The target was prefoldin subunit 2 from Pucciniales.

Target sequence: MATPRPSNQELVQTVRSLREEIRTLDAKASQLDRDLEEYGVVMDTLKKAEPDRKCFRLVGGVLVGRTVKEILPGLEQQRSNIDEVLKSLASHYQKKSVELQEYQQKWNIKITTAPS

Starting minibinder: SRLRVELSPEDQRPLRVPFELIVRYRGGGVRSERHRVDTAEEFAEIIARHLERARGGIFVVGLLDIDEEEEEEAAELMFRILERVLEAARRAAQ

Here is the predicted structure of the unmutated complex.
């Protein structure tokens, strides 16, 4: 073994920190998944309307559009942006999950973290 | 909360349009509601109420059953009313 085993307190703190990071990533991804679902509902509704139908969007203190066809491209871009962030979060989630698993294997941590 | 939306005298007039609101709410979810108003003030009040509850914004989709020129006038009035609602919301946020 190239390095000495960390103390039990250090092992517990590291595992807790990694689990908290994973939990935060999962929560962010879940929220963005809900946002994508909501954008899907909005876009499905607008796509059924005639492109020239009057339509306005109020978002972030800004008034956008005058027709469905003028609003849809911005919504498509926003949905694409959210999807890209979700892919990045999924990548970070997997990397942190592997990091936790490797840490637990390296130091033979098989039981949950105990209270200090 | 109570947004105070003041309309100009030229905008205080009849506005008979059916429309659909699509709102993303703070508590989650998306809802579509159909509304019919008779006046610009009623339109402003409905928008203001929903804007207070919205998370990501709202969409007003006009379901106008009038000739093309009347539709354009109604849409221009709706646009000006929406600008006033946003101005009121910005003032209330300071």
């Amino acid at each position: 073994m190239a390095t000495p085993r960390p103390s039990n307190q250090e092992l517990v703190q590291t595992v807790r920190s990694l689990r908290e990071e994973i939990r935060t990533l999962d929560a962010k991804a879940s929220q963005l998944d809900r946002d994508l679902e909501e954008y899907g509902v909005v876009m499905d509704t607008l796509k059924k309307a005639e492109p020239d139908r009057k339509c306005f969007r109020l978002v972030g203190g800004v008034l956008v559009g005058r027709t469905v066809k003028e609003i849809l491209p911005g919504l498509e871009q926003q949905r694409s942006n959210i999807d890209e962030v979700l892919k990045s979060l999924a990548s970070h989630y997997q990397k942190k999950s592997v990091e936790l698993q490797e840490y637990q294997q390296k130091w033979n941590i098989k039981i949950t973290t105990a209270p200090s | 909360s109570r947004l105070r939306v003041e309309l100009s005298p030229e905008d205080q007039r009849p506005l008979r349009v059916p429309f659909e609101l699509i709102v993303r709410y703070r508590g989650g979810g998306v809802r579509s509601e159909r509304h019919r108003v008779d006046t610009a003030e009623e339109f402003a009040e409905i928008i203001a109420r929903h804007l207070e509850r919205a998370r990501g914004g709202i969409f007003v989709v006009g379901l106008l059953d009038i000739d093309e020129e009347e539709e354009e006038e109604a849409a221009e009035l709706m646009f000006r009313i929406l600008e006033r609602v946003l101005e009121a919301a910005r003032r209330a946020a300071q």

All structures and binding effects here were computed, and only experiments could confirm them.

In the first round, V60E/E72I made the binder far less sticky toward the target in the prediction. Binder Val60 had packed against target Phe56 and paired with its backbone, while binder Glu72 had formed a salt bridge with target Lys54. The variant had no reliable pose. Placing a charge at a greasy contact and removing a charge pair could each have hurt.

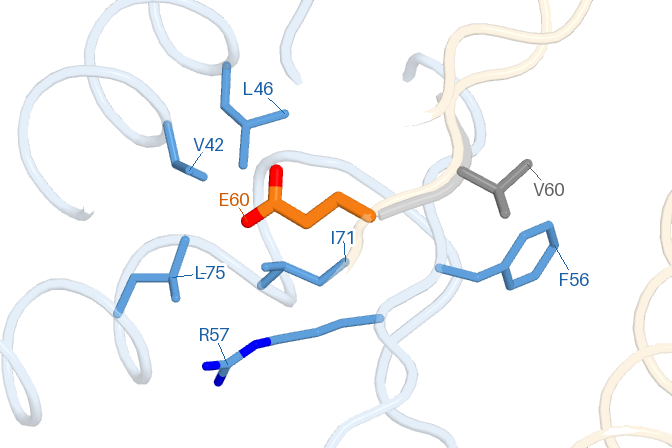
V60E laid onto the parent's pose near target Phe56, Arg57 and Ile71, with the old side chain gray, the new one orange and target residues blue. Throughout, dashed lines are the polar contacts of just the one model drawn; the text counts only contacts that most of the models share.

Next, A75Q/F79D was expected to lower affinity sharply. Binder Ala75 had rested against target Lys54, and binder Phe79 against target Phe56, Leu63 and Arg66. Again no dependable pose emerged. Aspartate, short and charged, seemed a poor substitute for a ring on that largely hydrophobic patch.

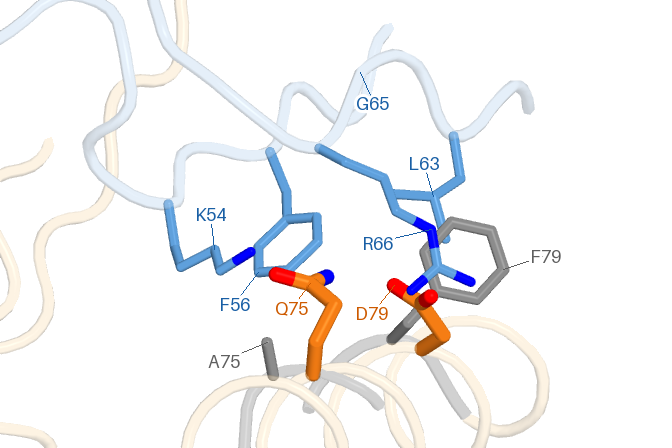
A75Q/F79D laid onto the parent's pose near target Lys54, Phe56, Leu63 and Arg66.

The calculations estimated that V30N/F79D greatly diminished binding. Binder Val30 had lain against Glu38, Val41 and Val42 on a target helix, so this pair made two separate hydrophobic contacts polar. The complex could not be placed with confidence. Suspicion of Asp79 grew, although it was never tested alone.

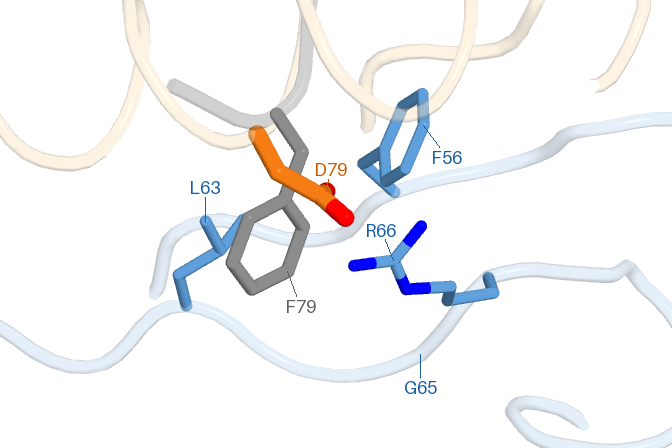
F79D laid onto the parent's pose beside target Phe56, Leu63 and Arg66.

Introduced into the parent, still the starting design, E20F/L63P produced a predicted gain in binding. Binder Glu20 had only grazed target Thr45, whereas Phe20 packed against it. Binder Pro63, like the leucine before it, hardly reached target Arg53. Binder Ile22 moved from target Thr45 to Val42, and binder Arg24 gave up its salt bridges to target Asp35 and Glu38. The ring's added packing was the likelier source of the gain. Both edits were carried forward.

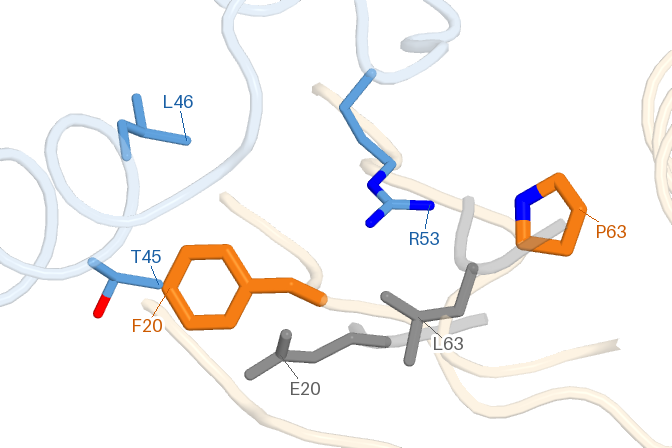
E20F/L63P with target Thr45, Leu46 and Arg53.

The modelled effect of G29I/V60W on binding, judged against this new parent, was a reduction. Binder Ile29 reached target Gln31. Binder Trp60 lay against target Arg57, Ile71 and Leu75 but lost the valine's backbone pairing with target Phe56. Pairing with target Leu58 passed from binder Ile58 to Phe59, suggesting that the strand had slipped to accommodate the bulky ring.

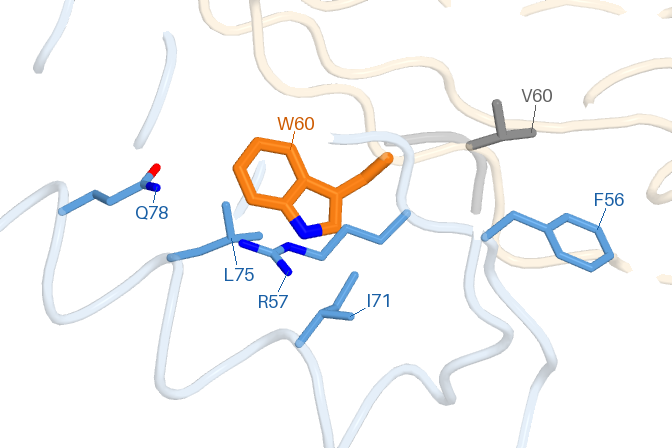
V60W near target Phe56, Arg57, Ile71 and Leu75, with the old binder laid onto the new pose.

For mutant R24A/E71D, predicted binding was diminished. Binder Arg24 had leaned on target Gln78, and alanine kept no steady contact. Binder Asp71 gained a salt bridge with target Arg53, which the glutamate had only brushed. An exposed charge pair, competing with water, perhaps could not repay the lost packing.

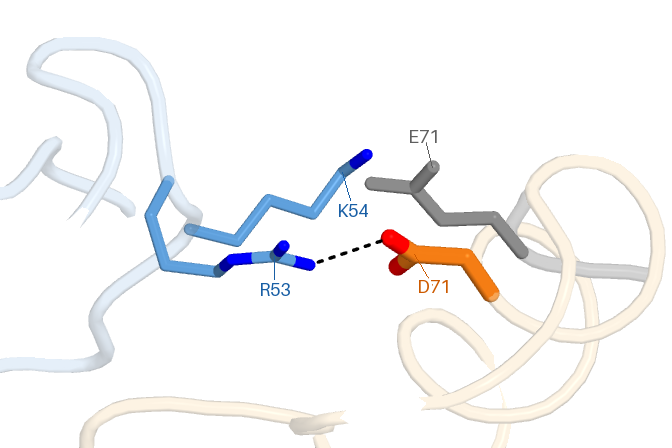
E71D with target Arg53 and Lys54.

F59Y/L86E left the modelled binder about as sticky as the parent. Binder Tyr59 kept the phenylalanine's contacts with target Arg57, Ile71 and Leu75, as suited a similar ring. Binder Glu86 still met target Leu58 and Gly61, though no longer Leu63, so this position apparently tolerated a charge. Neither edit was kept.

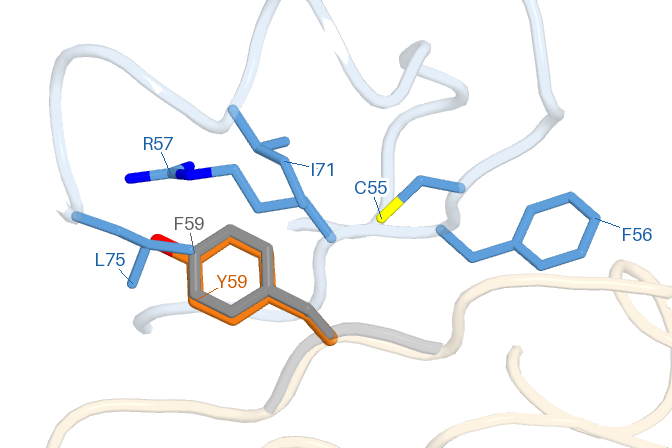
F59Y with target Phe56, Arg57, Ile71 and Leu75.

A75V/E83W was expected to leave affinity essentially intact. Binder Val75 added target Phe56 to the alanine's contact with Lys54, and binder Trp83 settled on target Leu63, which the glutamate had scarcely reached. However, the salt bridge from binder Glu72 to target Lys54 disappeared, possibly cancelling the extra packing. The parent stayed.

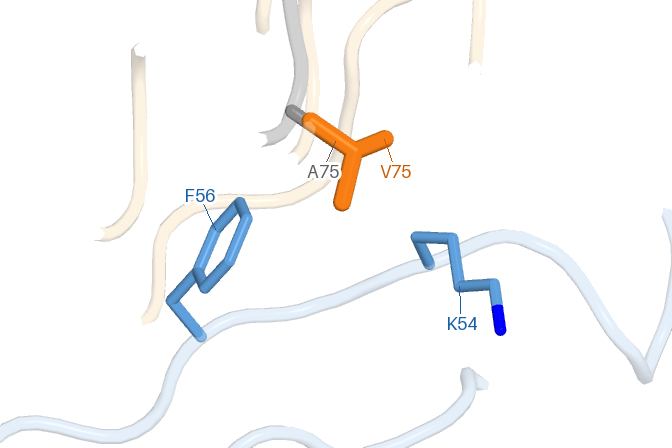
A75V with target Lys54 and Phe56.

By the computed estimate, F59M/E72W weakened binding. Binder Met59 held on to target Arg57 and Ile71 but lost the ring's contact with Leu75. Binder Trp72 abandoned the salt bridge to target Lys54 and found no stable partner. Either loss could have contributed.

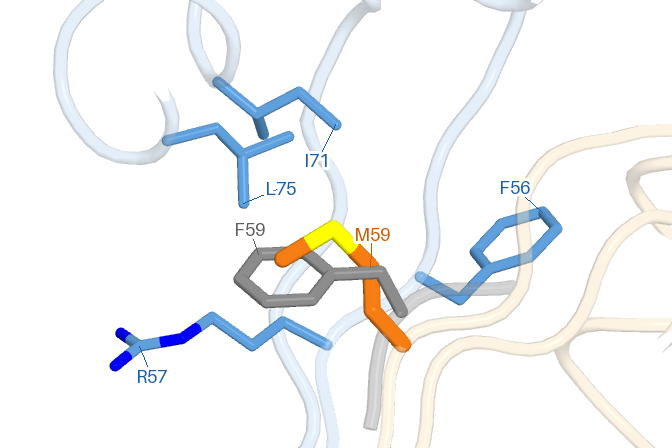
F59M with target Phe56, Arg57, Ile71 and Leu75.

Placed in the parent, G56E/G57L brought a gain in predicted binding. Both binder glycines had made only glancing contact with the target strand. Now binder Glu56 formed a salt bridge with target Arg57 and packed on Val59, while binder Leu57 packed on target Leu58 and took over its backbone pairing from binder Ile58. Binder Phe59 paired with target Phe56, and binder Arg34 gained a hydrogen bond to target Thr45.

The strands had thus changed register. Replacing flexible glycines probably steadied the binder's strand while supplying side chains that complemented the target. This variant became the parent.

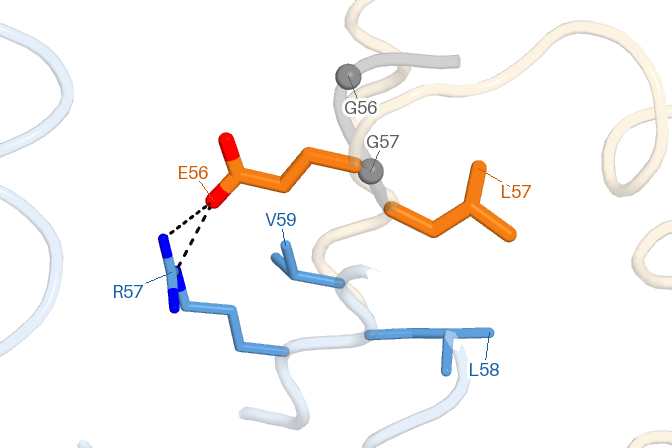
G56E/G57L with target Arg57, Leu58 and Val59.

Against that parent, the computed effect of F20N/R55M was a drop in binding. Binder Phe20 had covered target Val42 and Thr45, but Asn20 merely skimmed Thr45, and the hydrogen bond from binder Arg34 went too. Binder position 55 stayed marginal with either side chain, which pointed to the missing ring as the likelier cause.

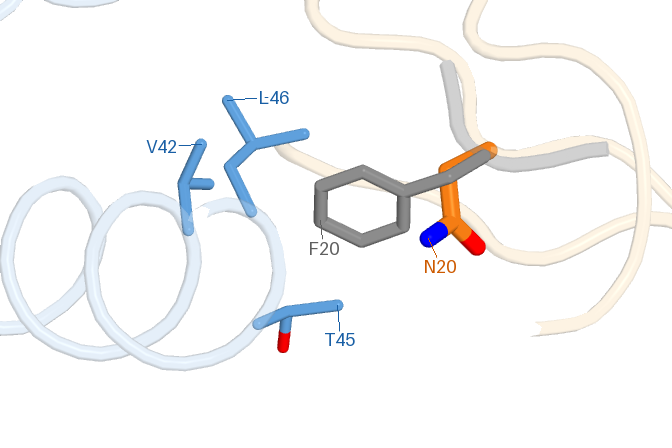
F20N with target Val42, Thr45 and Leu46.

Mutant I47A/L51F showed enhanced binding in the prediction. Binder position 47 had no lasting target contact before or after. Binder Phe51, however, packed against target Leu58, which the leucine had hardly touched, and binder Met78 gained contact with target Phe56. Better hydrophobic cover of the target strand plausibly explained the gain, though Ala47 may have helped indirectly. Both edits joined the parent.

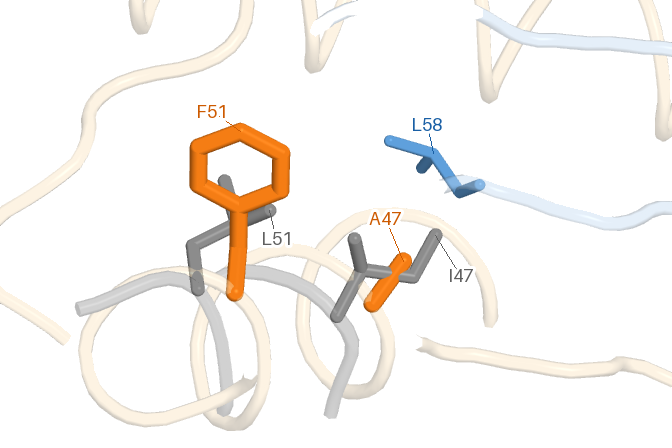
I47A/L51F with target Leu58.

M78I/F79L rendered the binder no more or less sticky in the model and was not retained. Binder Ile78 still met target Phe56, and binder Leu79 covered target Phe56 and Leu63 as the phenylalanine had. This patch seemed to need hydrophobic bulk without insisting on a ring.

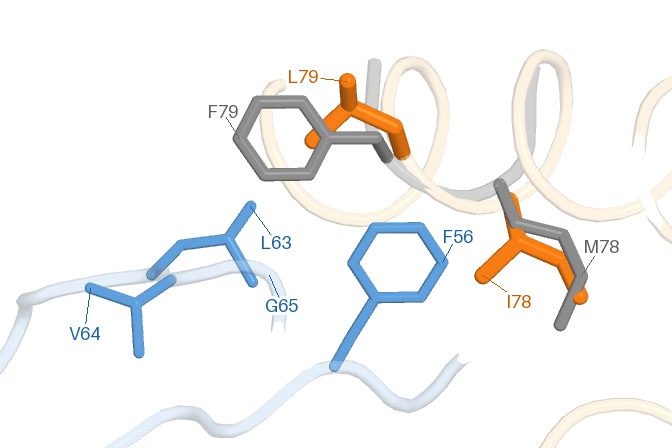
M78I/F79L with target Phe56, Leu63 and Val64.

F20Y/R55E was likewise expected to leave affinity about the same. Binder Tyr20 preserved the ring's packing on target Val42, Thr45 and Leu46. Reversing the charge at binder position 55 left it just as peripheral, and binder Arg34 lost its hydrogen bond to target Thr45 at no evident net cost. The parent stood.

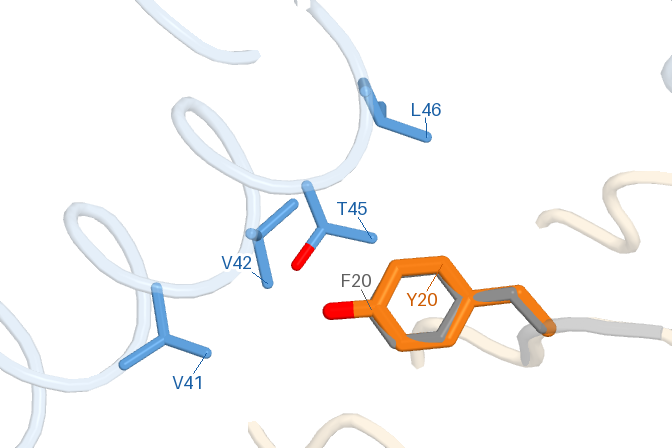
F20Y with target Val42, Thr45 and Leu46.

The calculations indicated that F20M/V30K diminished binding. Binder Met20 reached target Val42 and Thr45 but, unlike the ring, missed Leu46. Binder Lys30 kept the valine's contacts with target Asp35 and Tyr39, lost Glu38 and made a backbone hydrogen bond to Asp35. Despite its acidic neighbours it formed no salt bridge, so its charge perhaps offered little for the lost packing.

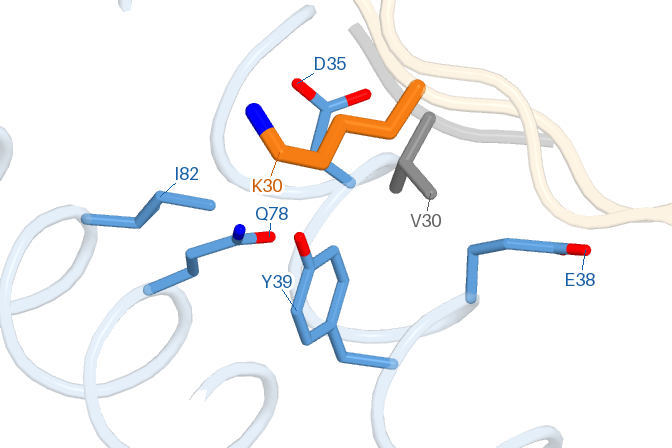
V30K with target Asp35, Glu38 and Tyr39.

Introduced into the parent, V30N/F59L produced a large predicted loss in binding. Binder Asn30 hydrogen-bonded to target Tyr39 but let go of Asp35 and Glu38. Binder Leu59 retained the backbone pairing with target Phe56 without the phenylalanine's packing. Binder Phe20 and Ile22 also lost contacts on the target helix. Hydrogen bonds apparently could not replace close nonpolar fit.

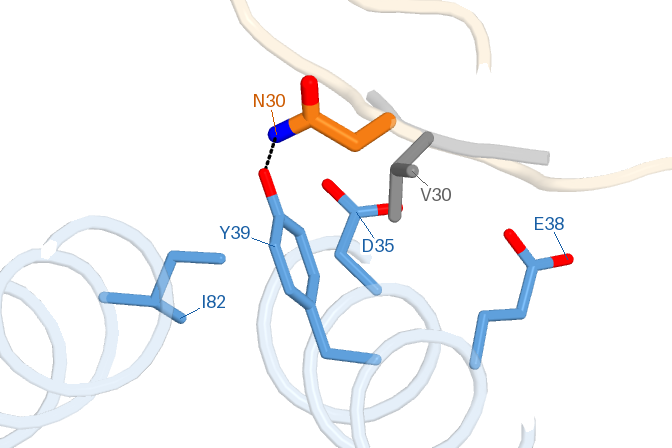
V30N with target Asp35, Glu38 and Tyr39.

The predicted effect of F20E/F79R, relative to the parent, was a reduction in binding. Restoring glutamate at binder position 20 shrank the ring's broad contact to a light touch on target Thr45. Binder Arg79 still met target Phe56 but lost Leu63. Binder Arg24 traded target Gln78 for a salt bridge to Asp35, which seemingly did not compensate for charges at two hydrophobic sites.

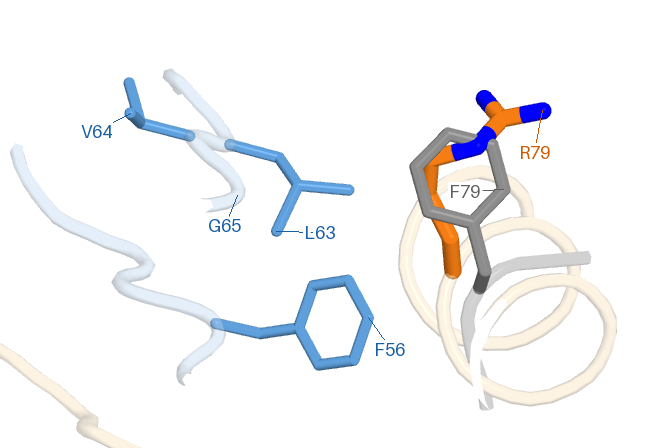
F79R with target Phe56, Leu63 and Val64.

For mutant E56L/L57G, computed binding was greatly diminished. Binder Leu56 lost the glutamate's salt bridge to target Arg57 and instead paired with the backbone of target Gly60. Binder Gly57 surrendered both packing and backbone pairing with target Leu58. The pose shifted, and binder Phe20 came off target Val42 and Leu46, suggesting that positions 56 and 57 together anchored the wider interface.

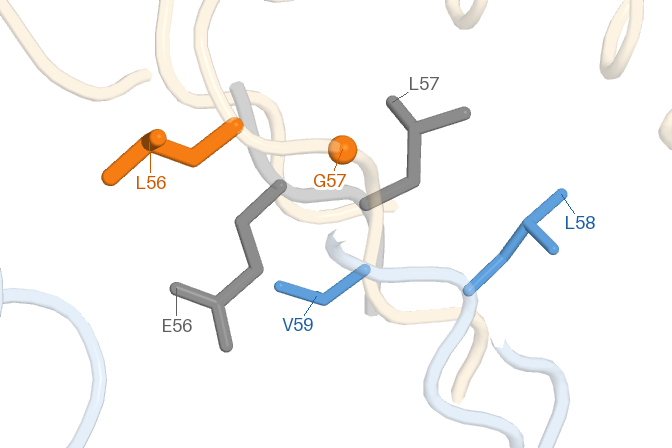
E56L/L57G near target Leu58 and Val59, with the old binder laid onto the new pose.

F20L/V60R made the modelled binder less sticky. Binder Leu20 kept only target Thr45 among the ring's partners. Binder Val60 had nestled against target Leu46 and Cys55; arginine reached further, to target Ala49, Arg53, Val68 and the backbone of Thr45, but brought its positive charge close to Arg53. Repulsion and the missing ring may have outweighed those new contacts.

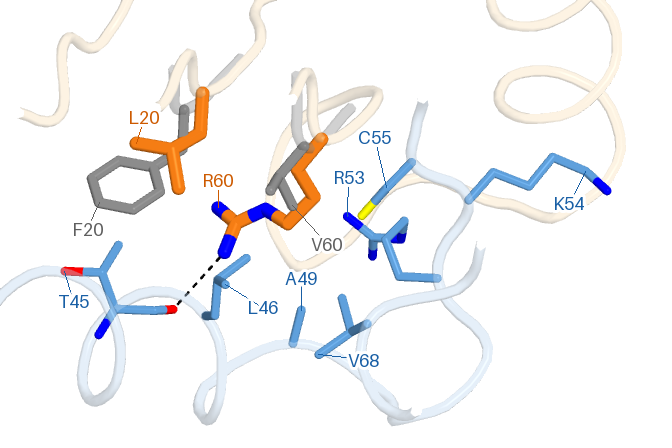
F20L/V60R with target Thr45, Leu46, Arg53 and Cys55.

The best design overall combined E20F/L63P, G56E/G57L and I47A/L51F. It had a confidently modelled interface and far better predicted binding than the start.

Final minibinder: SRLRVELSPEDQRPLRVPFFLIVRYRGGGVRSERHRVDTAEEFAEIAARHFERARELIFVVGPLDIDEEEEEEAAELMFRILERVLEAARRAAQ

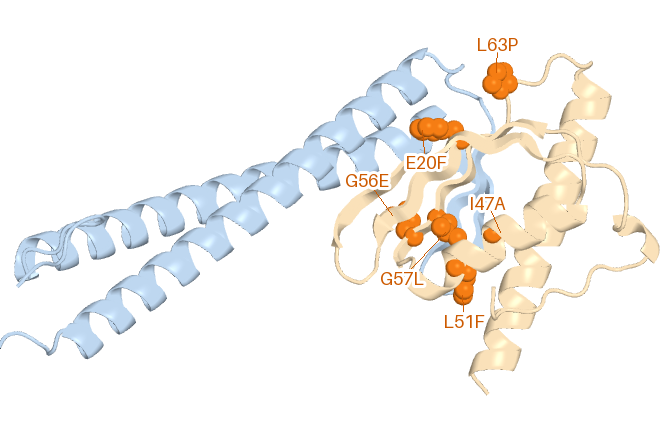
The final complex, with the target pale blue, the binder pale orange and side chains that differ from the start as orange spheres.

For this target, the predictions favored a binder strand whose positions 57, 59 and 61 paired with the backbone of target Leu58, Phe56 and Lys54. Along it they preferred glutamate at 56 facing target Arg57, leucine at 57, an aromatic at 59 and a compact valine at 60. Binder Phe51 and hydrophobic residues at 78, 79 and 82 covered target Leu58, Phe56 and Leu63, while binder Glu72 paired with target Lys54. On the target helix, the predictions favored phenylalanine or tyrosine at binder position 20, over Val42, Thr45 and Leu46, with binder Val30 against Tyr39 and binder Arg24 reaching across to target Gln78.

They disfavored designs with non-aromatic residues at binder position 20, polar ones at 30, charges at 79, bulk or charge at 60, or glycine at 57. Because edits came in pairs, these single-position preferences remained inferences.